Designing a minibinder against a SKI/SNO/DAC domain-containing protein

The binder covers a surface of this SKI/SNO/DAC domain-containing protein where a helix bearing histidine, tyrosine and lysine lies beside a loop bearing asparagine, arginine and another lysine. The binder itself has 63 residues, arranged in three helices and a closing loop.

Target sequence: MQAPIMHPSASSSNHVQLIEYRGAQVAAFNVEGRGALICLPQAFELFLKHFVGGLHTVYTKLKRLEIQPVVCNVEQVRILRGLGAIQPGVNRCKLIAPREFDILYADCTTSR

Starting binder: QEESLEEKYQRMARKWKRMLKRDPRKFKRKAREMKRYYKNYDEDMLDIMEYFAAENGIIFYDD

Predicted complex (target, then binder):
């Protein structure tokens, strides 16, 4: 077997952690070169859903802000779903740095 | 004249809402086909589909 040593994606780890962010526990994964990145849909539900209409608006704002979230791999999505961090049936999820979410949050709450 | 991402979302969401209302089973089958097609061609479309599903309470079954 070529992979008796686990060679995870060079860009991320599948070990989920909960981090304290803005008064809540938020699921996060370490991504090589990026640090601990939080679950964007979860952070949206916790902190932004009352200021913007949906994740599609968040996505549009991130493009304008030139912030590029990291796409979760299949295993990370399964882990997040099992934790309840994302809704049932979600098959695609993105991660974002807390610093980047702070920029997004400021844009959502000050520029309307 | 290039369509903005928000305009694309609203256009597709209107189309998909009509399809879902007309035939929910057919819509879910087509959605899975579209996701397989766009997986390697158009990440924005994949994102838009997932956002639409989440906002409308739709659950896709994996292949």
């Amino acid at each position: 077997m070529q992979a008796p040593i686990m060679h995870p994606s060079a860009s991320s780890s599948n070990h989920v952690q909960l981090i304290e962010y803005r008064g809540a526990q938020v699921a996060a994964f370490n991504v090589e070169g990026r640090g601990a990145l939080i679950c964007l849909p979860q952070a949206f539900e916790l902190f932004l859903k009352h200021f913007v209409g949906g994740l599609h608006t968040v996505y549009t704002k991130l493009k304008r802000l030139e912030i590029q979230p990291v796409v979760c791999n299949v295993e990370q999505v399964r882990i997040l779903r099992g934790l309840g961090a994302i809704q049932p049936g979600v098959n695609r999820c993105k991660l974002i740095a807390p610093r980047e979410f702070d920029i997004l949050y400021a844009d959502c709450t000050t520029s309307r | 004249q290039e369509e903005s991402l928000e305009e694309k979302y609203q256009r597709m969401a209107r189309k998909w809402k009509r399809m879902l209302k007309r035939d929910p089973r057919k819509f879910k089958r087509k959605a899975r086909e579209m996701k397989r097609y766009y997986k390697n061609y158009d990440e924005d479309m994949l994102d838009i589909m997932e956002y639409f599903a989440a906002e409308n309470g739709i659950i896709f079954y994996d292949d």

All the structures and effects on binding described here come from computer prediction, not from laboratory measurement. Each step makes substitutions in the best design so far and is judged against it. Target residues are marked as such, and all others belong to the binder.

1. In helix 3, Asp44 forms a salt bridge with target Lys63, while Asp47 rests on target Tyr59 and pairs with target Arg92 and Lys94. What is the predicted effect of D44E/D47P on binding?

Result: Unfavourable; predicted binding suffers, and the starting design stays. The variant cannot be placed reliably on the target. Proline probably disrupts the helix as well as removing a charge, but its effect is not separated from that of D44E.

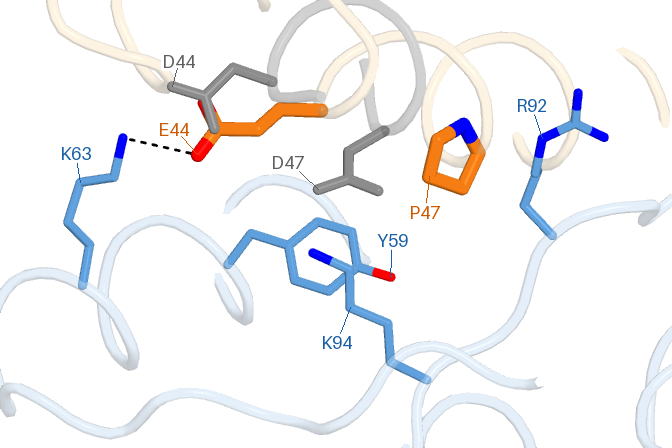
D44E/D47P beside target Tyr59, Lys63, Arg92 and Lys94, with old side chains in gray, new ones in orange and target residues in blue. Throughout, dashed lines are the polar contacts of just the one model drawn; only those that persist from model to model count as bonds in the text.

2. Gln10, in helix 1, only grazes target His56. Is the Q10E variant predicted to bind more tightly?

Result: Yes, far more tightly in the model, and Q10E is carried forward. Glu10 hydrogen-bonds to target His56 and the binder shifts, bringing Leu5, Tyr9 and Ala13 against target Lys63, Thr60 and His56, respectively. Some contacts go, including the bridge from Asp47 to target Lys94. The gain may owe as much to reseating helix 1 as to the new bond.

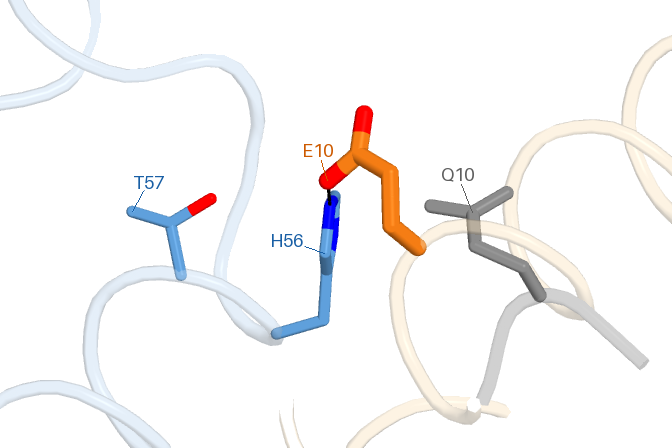
Q10E with target His56 and Thr57.

3. Trp16, in helix 1, has no lasting target contact. Glu55, in helix 3, makes a backbone hydrogen bond with target Gln87 but lies near the like-charged target Glu45. Does W16F/E55K retain less computed affinity than the best design so far?

Result: No, it is computed to hold more, and both substitutions are kept. Neither new residue contacts the target steadily, though Glu50 now packs against target Asn91 and Tyr51 against target Gly54. Relief of charge repulsion is a plausible cause, but W16F may contribute.

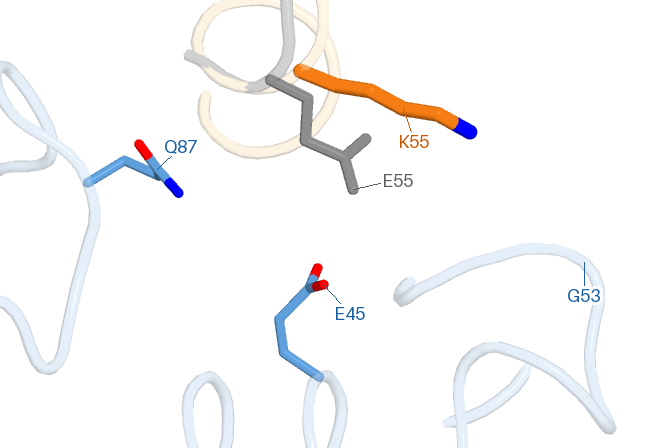
E55K with target Glu45, Gly53 and Gln87.

4. Phe60, in the closing loop, brushes target Gly89 and Asn91. Might the F60I variant be expected to bind more poorly?

Result: No; predicted binding is similar, and the substitution is not adopted. Ile60 still skims target Gly89, so the aromatic ring seems to add little here.

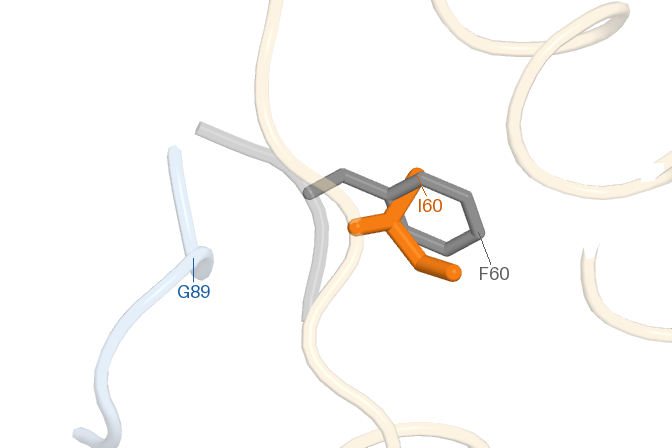
F60I with target Gly89.

5. Phe52, in helix 3, lies against target His56. How does F52R affect predicted binding?

Result: Very unfavourably; predicted binding suffers greatly, and Phe52 stays. Arg52 hardly reaches target His56, and Tyr51 loses its contact with target Gly54. A flexible, charged chain apparently cannot replace the broad packing face of the ring.

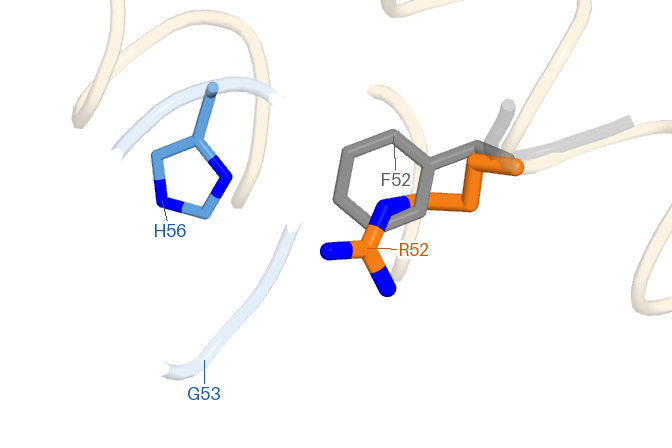
F52R with target Gly53 and His56.

6. Tyr51, in helix 3, nestles against target Phe44, Gly54 and Leu55, while Phe60 lightly touches the target loop. Is Y51F/F60I predicted to bind more tightly than the best design so far?

Result: No; modelled binding is weaker, and the pair is dropped. Both positions keep their contacts, which therefore do not explain the loss. Since F60I alone is neutral, the cost may lie in Y51F or in the combination.

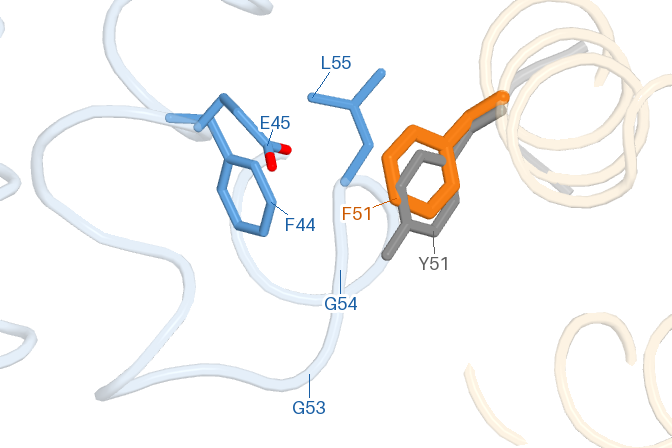
Y51F with target Phe44, Gly54 and Leu55.

7. Leu20, in helix 1, makes no steady contact with the target, and Tyr51 sits on target Phe44, Gly54 and Leu55. Does L20I/Y51F retain less predicted affinity?

Result: No, it is predicted to hold more, and both substitutions are carried forward. Phe51 covers the same patch and Ile20 stays off the interface, so again the contacts give no explanation. The contrast with step 6 suggests that L20I helps, perhaps through packing within the binder, but it is not tested alone.

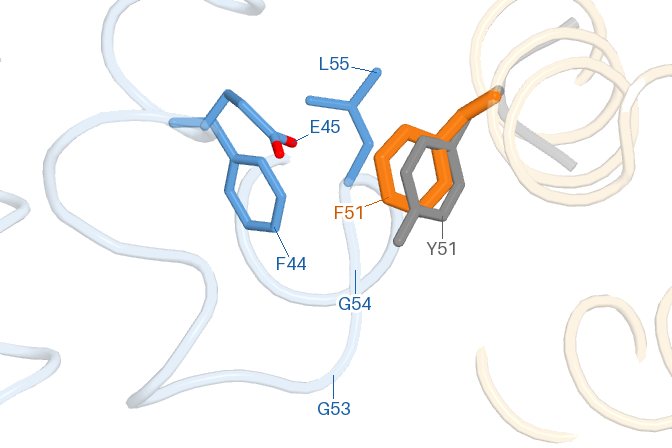
Y51F among target Phe44, Glu45, Gly53, Gly54 and Leu55.

8. Asp47 now hydrogen-bonds to target Tyr59 and forms a salt bridge with target Arg92, while Lys55 just reaches target Gly53. Might D47E/K55E be expected to bind more poorly?

Result: Yes, much poorer binding is expected, and neither substitution is kept. Glu47 bridges to target Lys94 instead, and Glu55 is back beside target Glu45. Glu50 gains a salt bridge with target Arg92, but Asp44 loses its own. Renewed repulsion and a rearranged polar network could both contribute.

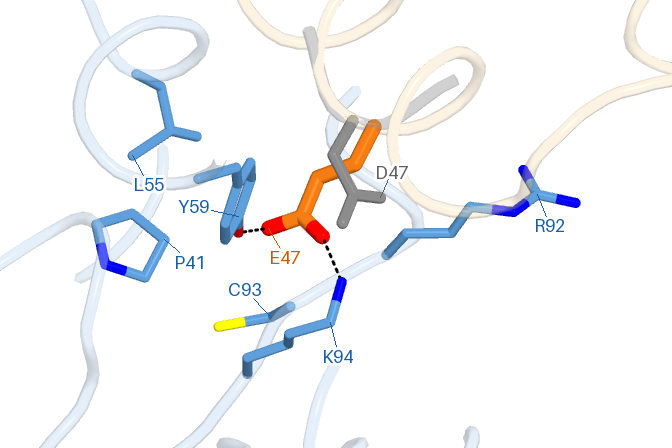
D47E with target Leu55, Tyr59, Arg92 and Lys94.

9. Ala13, in helix 1, sits against target His56. Asp44 touches target Tyr59 and pairs with target Lys63, Arg92 and Lys94. What effect is A13H/D44I predicted to have?

Result: Strongly unfavourable; computed binding falls steeply, and the variant is set aside. No dependable bound arrangement emerges. Isoleucine cannot balance the cluster of positive charges and histidine may crowd a tight spot, so either could be responsible.

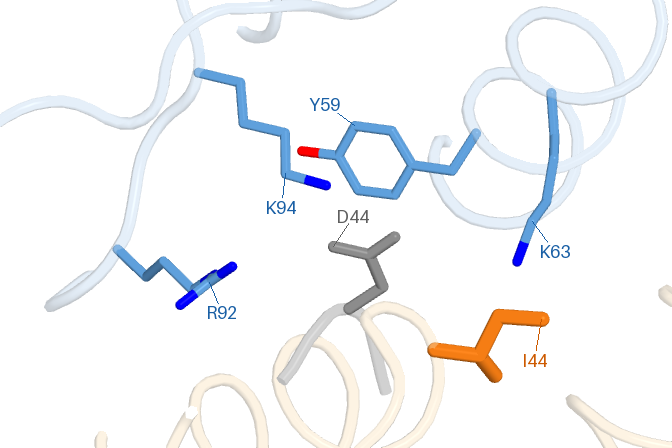
D44I with target Tyr59, Lys63, Arg92 and Lys94.

10. Along helix 3, Glu43 pairs with target Arg92, Glu50 hydrogen-bonds to target Asn91, and Phe51 covers target Phe44, Gly54 and Leu55. Does E43K/E50K/F51D bind more tightly in the model?

Result: No; predicted binding is far weaker, and all three are discarded. The binder's position becomes uncertain. Reversing two charges beside a basic loop and putting a carboxylate on a nonpolar patch are each likely to be costly, though their shares are unknown.

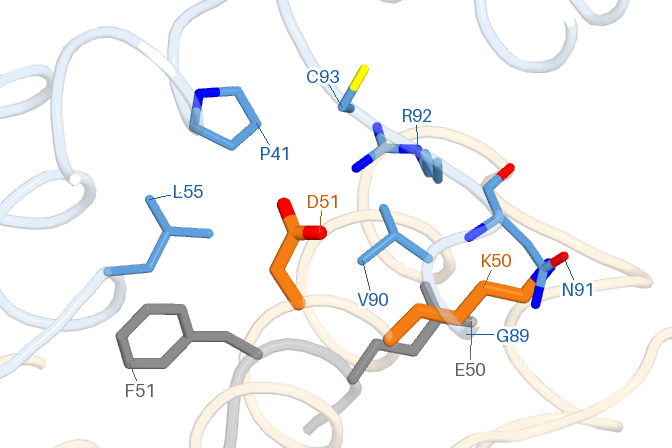
E50K/F51D laid onto the earlier design's pose, with target Leu55, Val90, Asn91 and Arg92.

11. Glu10 by now hydrogen-bonds to target Thr57, and Ile59, in the closing loop, leans on target Pro88 and Gly89. Does E10N/I59G retain less modelled affinity?

Result: Yes, it is predicted to retain far less, and it is not kept. The shorter, neutral Asn10 only grazes target His56 and Thr57, while Gly59 has no side chain to pack. Glu43, Asp44 and Glu50 also lose bonds to the target loop. Two separate anchors seem to loosen together, so neither substitution takes sole blame.

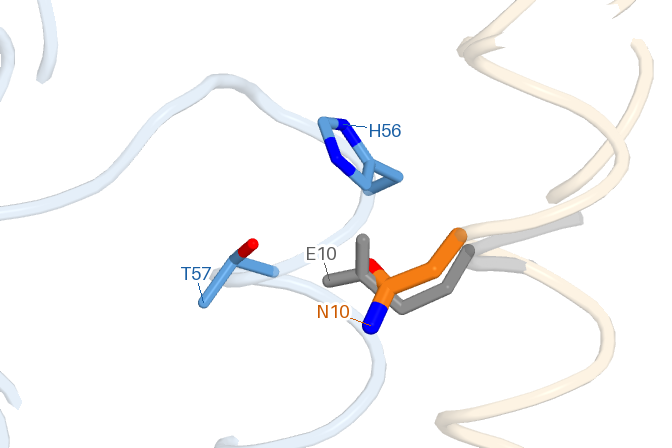
E10N with target His56 and Thr57.

12. Met34, in helix 2, and Tyr61, in the closing loop, lack steady target contacts, and Phe60 skims target Gly89. Might M34K/F60I/Y61F be expected to bind more poorly?

Result: No; it is expected to bind better, and all three are carried forward. Phe61 makes a backbone hydrogen bond with target Asn91 and Tyr9 regains target His56, while Lys34 and Ile60 have no lasting target contact. The loop may settle more favourably, since a phenyl ring cannot itself supply that bond, but no single substitution can be credited.

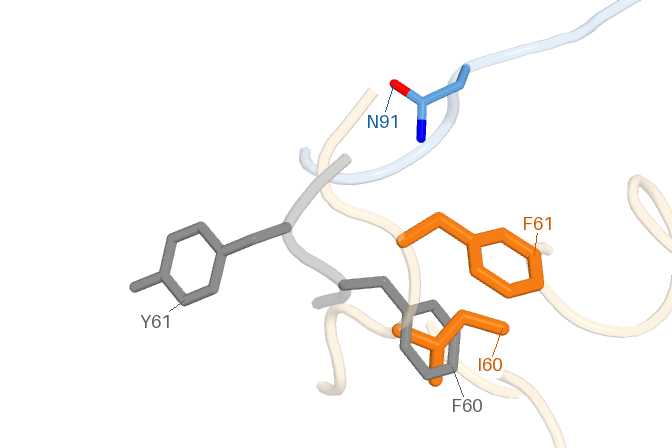
F60I/Y61F near target Asn91, with the old binder laid onto the new pose.

13. In helix 3, Ile48 packs against target His56 and Tyr59. Glu50 touches target Val90 and hydrogen-bonds to target Asn91, including its backbone. Is I48L/E50L predicted to bind more tightly than the best design so far?

Result: No; computed binding is much weaker, and the pair is rejected. Leu48 trades target Tyr59 for target Leu55, Leu50 scarcely meets the target loop, and Phe61 loses its backbone bond. Leucine's side chain cannot accept hydrogen bonds as Glu50 does, a likely cost, although I48L may add to it.

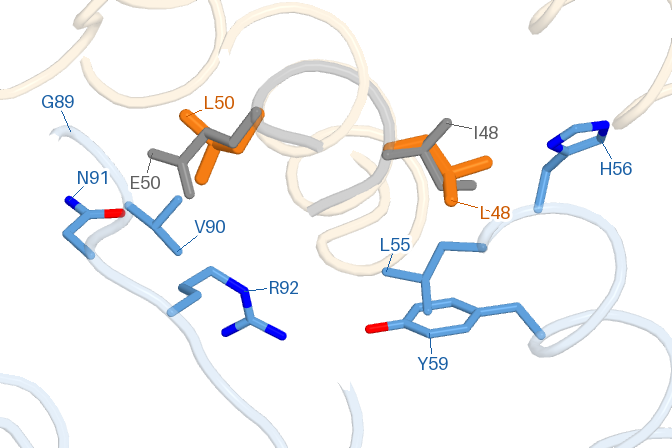
I48L/E50L with target Leu55, His56, Tyr59, Val90 and Asn91.

14. In helix 1, Leu5 rests on target Thr60 and Lys63, and Ala13 on target His56. The terminal Asp63 brushes target Asn91. How does L5Q/A13H/D63Y affect modelled binding?

Result: Very unfavourably; predicted binding suffers badly, and none is kept. Gln5 holds only target Lys63, His13 hydrogen-bonds to target His56, and Tyr63 meets target Asn91. Meanwhile Glu10, Phe51 and Phe52 lose target Thr57, Gly54 and His56, respectively. Bulk at position 13 may displace these neighbours, though this step does not isolate it.

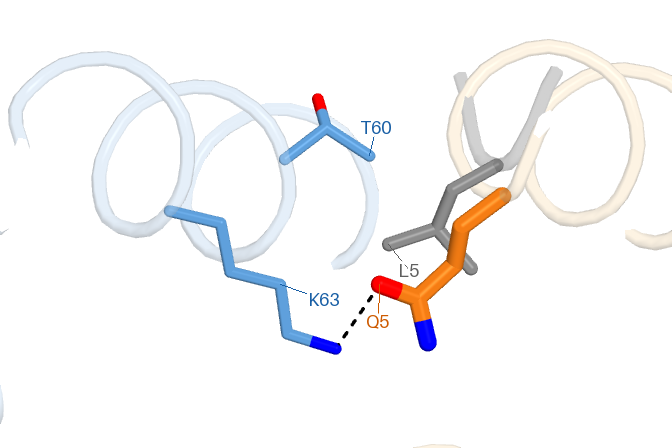
L5Q with target Thr60 and Lys63.

15. Asp47 lies against target Tyr59 and Arg92, with a hydrogen bond to the first and a salt bridge to the second. Does D47E alone leave the binder with less predicted affinity?

Result: Yes, it retains less in the model, so Asp47 stays. Glu47 keeps the hydrogen bond but moves its bridge to target Lys94. Glu50 gains a bridge to target Arg92, while Glu43 loses its backbone bond there. With the charge unchanged, the extra methylene group appears to fit this network less well.

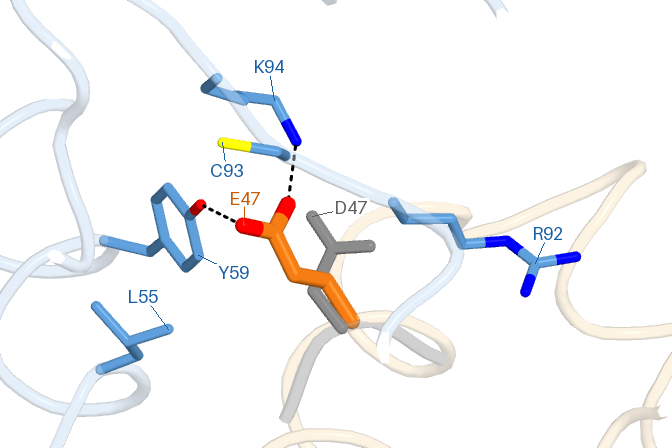
D47E with target Tyr59, Arg92 and Lys94.

16. Phe51 lies on target Phe44, Gly54 and Leu55, while Asp63 makes glancing contact with target Asn91. Might F51L/D63L be expected to bind more poorly?

Result: Yes, far poorer binding is expected, and the pair is dropped. The prediction yields no trustworthy placement. Leucine may be too small or the wrong shape to replace the ring, though a cost from D63L cannot be excluded.

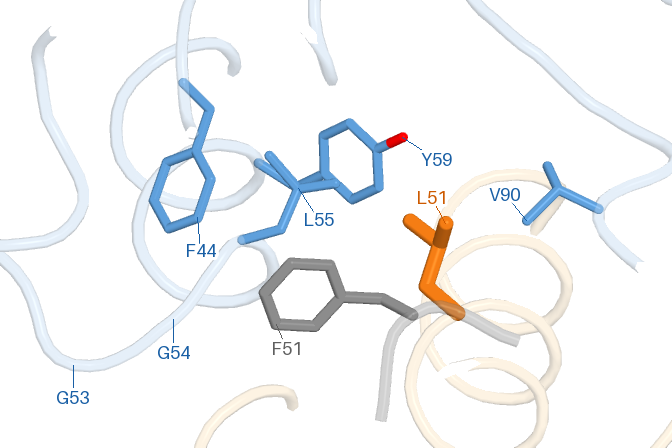
F51L with target Phe44, Gly54, Leu55 and Val90.

17. Tyr9, in helix 1, spans target His56 and Thr60. What is the computed effect of Y9A on binding?

Result: Strongly unfavourable; predicted binding drops sharply, and Tyr9 stays. Ala9 reaches only target His56, and Leu5 comes away from target Thr60 and Lys63. New polar contacts elsewhere do not compensate, suggesting that the large ring helps seat this end of helix 1.

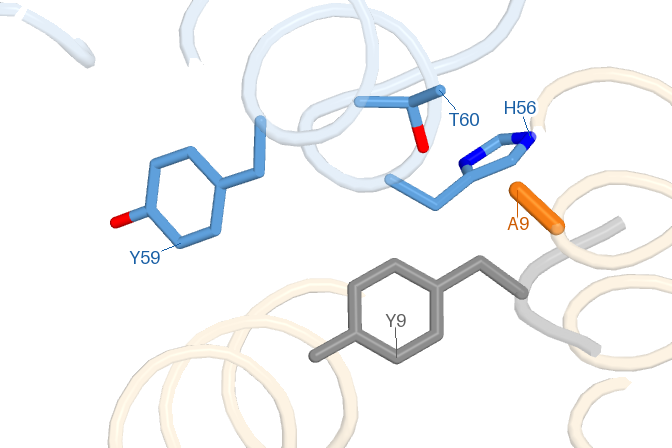
Y9A with target His56, Tyr59 and Thr60.

18. Tyr9 contacts target His56 and Thr60, Ala13 adjoins the same histidine, and Asp47 bonds to target Tyr59 and Arg92. Is Y9N/A13Y/D47M predicted to bind more tightly?

Result: No; modelled binding is far weaker, and the variant is discarded. Asn9 hydrogen-bonds to target Thr60, Tyr13 packs against target His56, and Met47 touches target Arg92 and Lys94 with no charge to offer. Phe51 and Phe52 lose the same contacts as in step 14. That again suggests crowding at position 13, though all three substitutions may hurt.

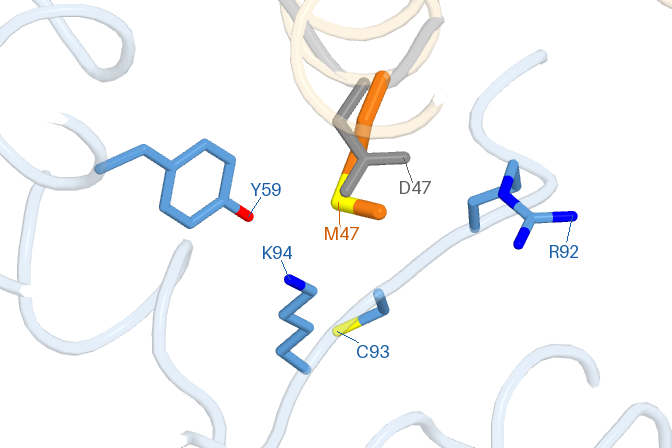
D47M with target Tyr59, Arg92 and Lys94.

19. Asp47 engages target Tyr59 and Arg92, and one helical turn away Phe51 meets target Phe44, Gly54 and Leu55. Does D47E/F51R retain less computed affinity than the best design so far?

Result: Yes, far less is predicted, and neither substitution is kept. The binder has no well-defined position on the target. D47E alone costs less in step 15, so a charged arginine on the nonpolar patch probably adds to the damage.

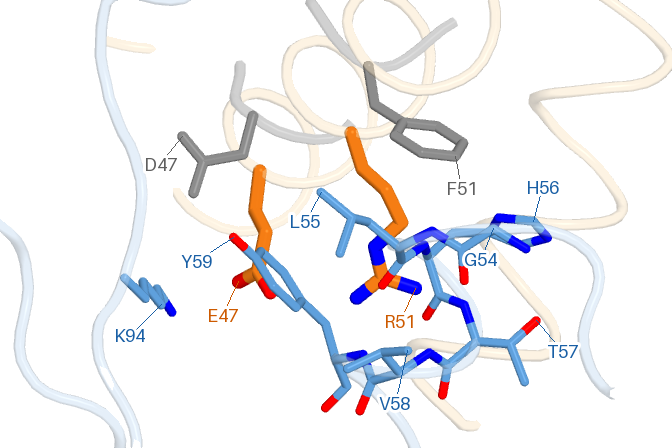
D47E/F51R laid onto the earlier design's pose, with target Gly54, Leu55, Tyr59 and Lys94.

The best design overall comes from step 12. It carries Q10E/W16F/L20I/M34K/Y51F/E55K/F60I/Y61F and is predicted to bind far better than the starting design, with a confidently modelled interface.

Final binder: QEESLEEKYERMARKFKRMIKRDPRKFKRKAREKKRYYKNYDEDMLDIMEFFAAKNGIIIFDD

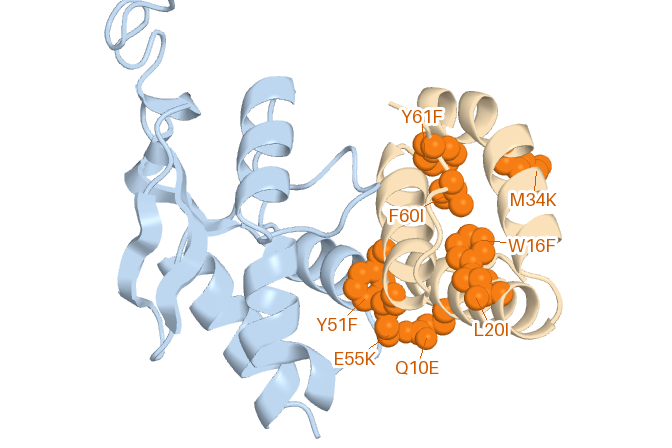
The whole final complex, with the target in pale blue, the binder in pale orange and side chains that differ from the start as orange spheres.

Against this target, the predictions favour a binder whose helix 3 presents an acidic stretch followed by aromatic rings. Glu43, Asp44 and Asp47 meet the basic cluster of target Lys63, Arg92 and Lys94, with aspartate preferred to glutamate at 47, and Glu50 hydrogen-bonds to target Asn91. Position 51 suits phenylalanine or tyrosine over target Phe44, Gly54 and Leu55, while Ile48 and Phe52 supply nonpolar packing at target His56.

On helix 1 they favour a large ring at 9 and glutamate at 10. Leucine at 5, a small residue at 13 and a nonpolar side chain at loop position 59 also appear useful, though that evidence comes from combined substitutions. Position 60 accepts phenylalanine or isoleucine.

The predictions argue against trimming Tyr9 or replacing the rings at 51 and 52 with charged side chains. Less directly, they discourage proline in helix 3, removal of its interface acids, and an acid at 55 beside target Glu45. New contacts alone are a poor guide, since several variants gain them and are still predicted to bind much more weakly.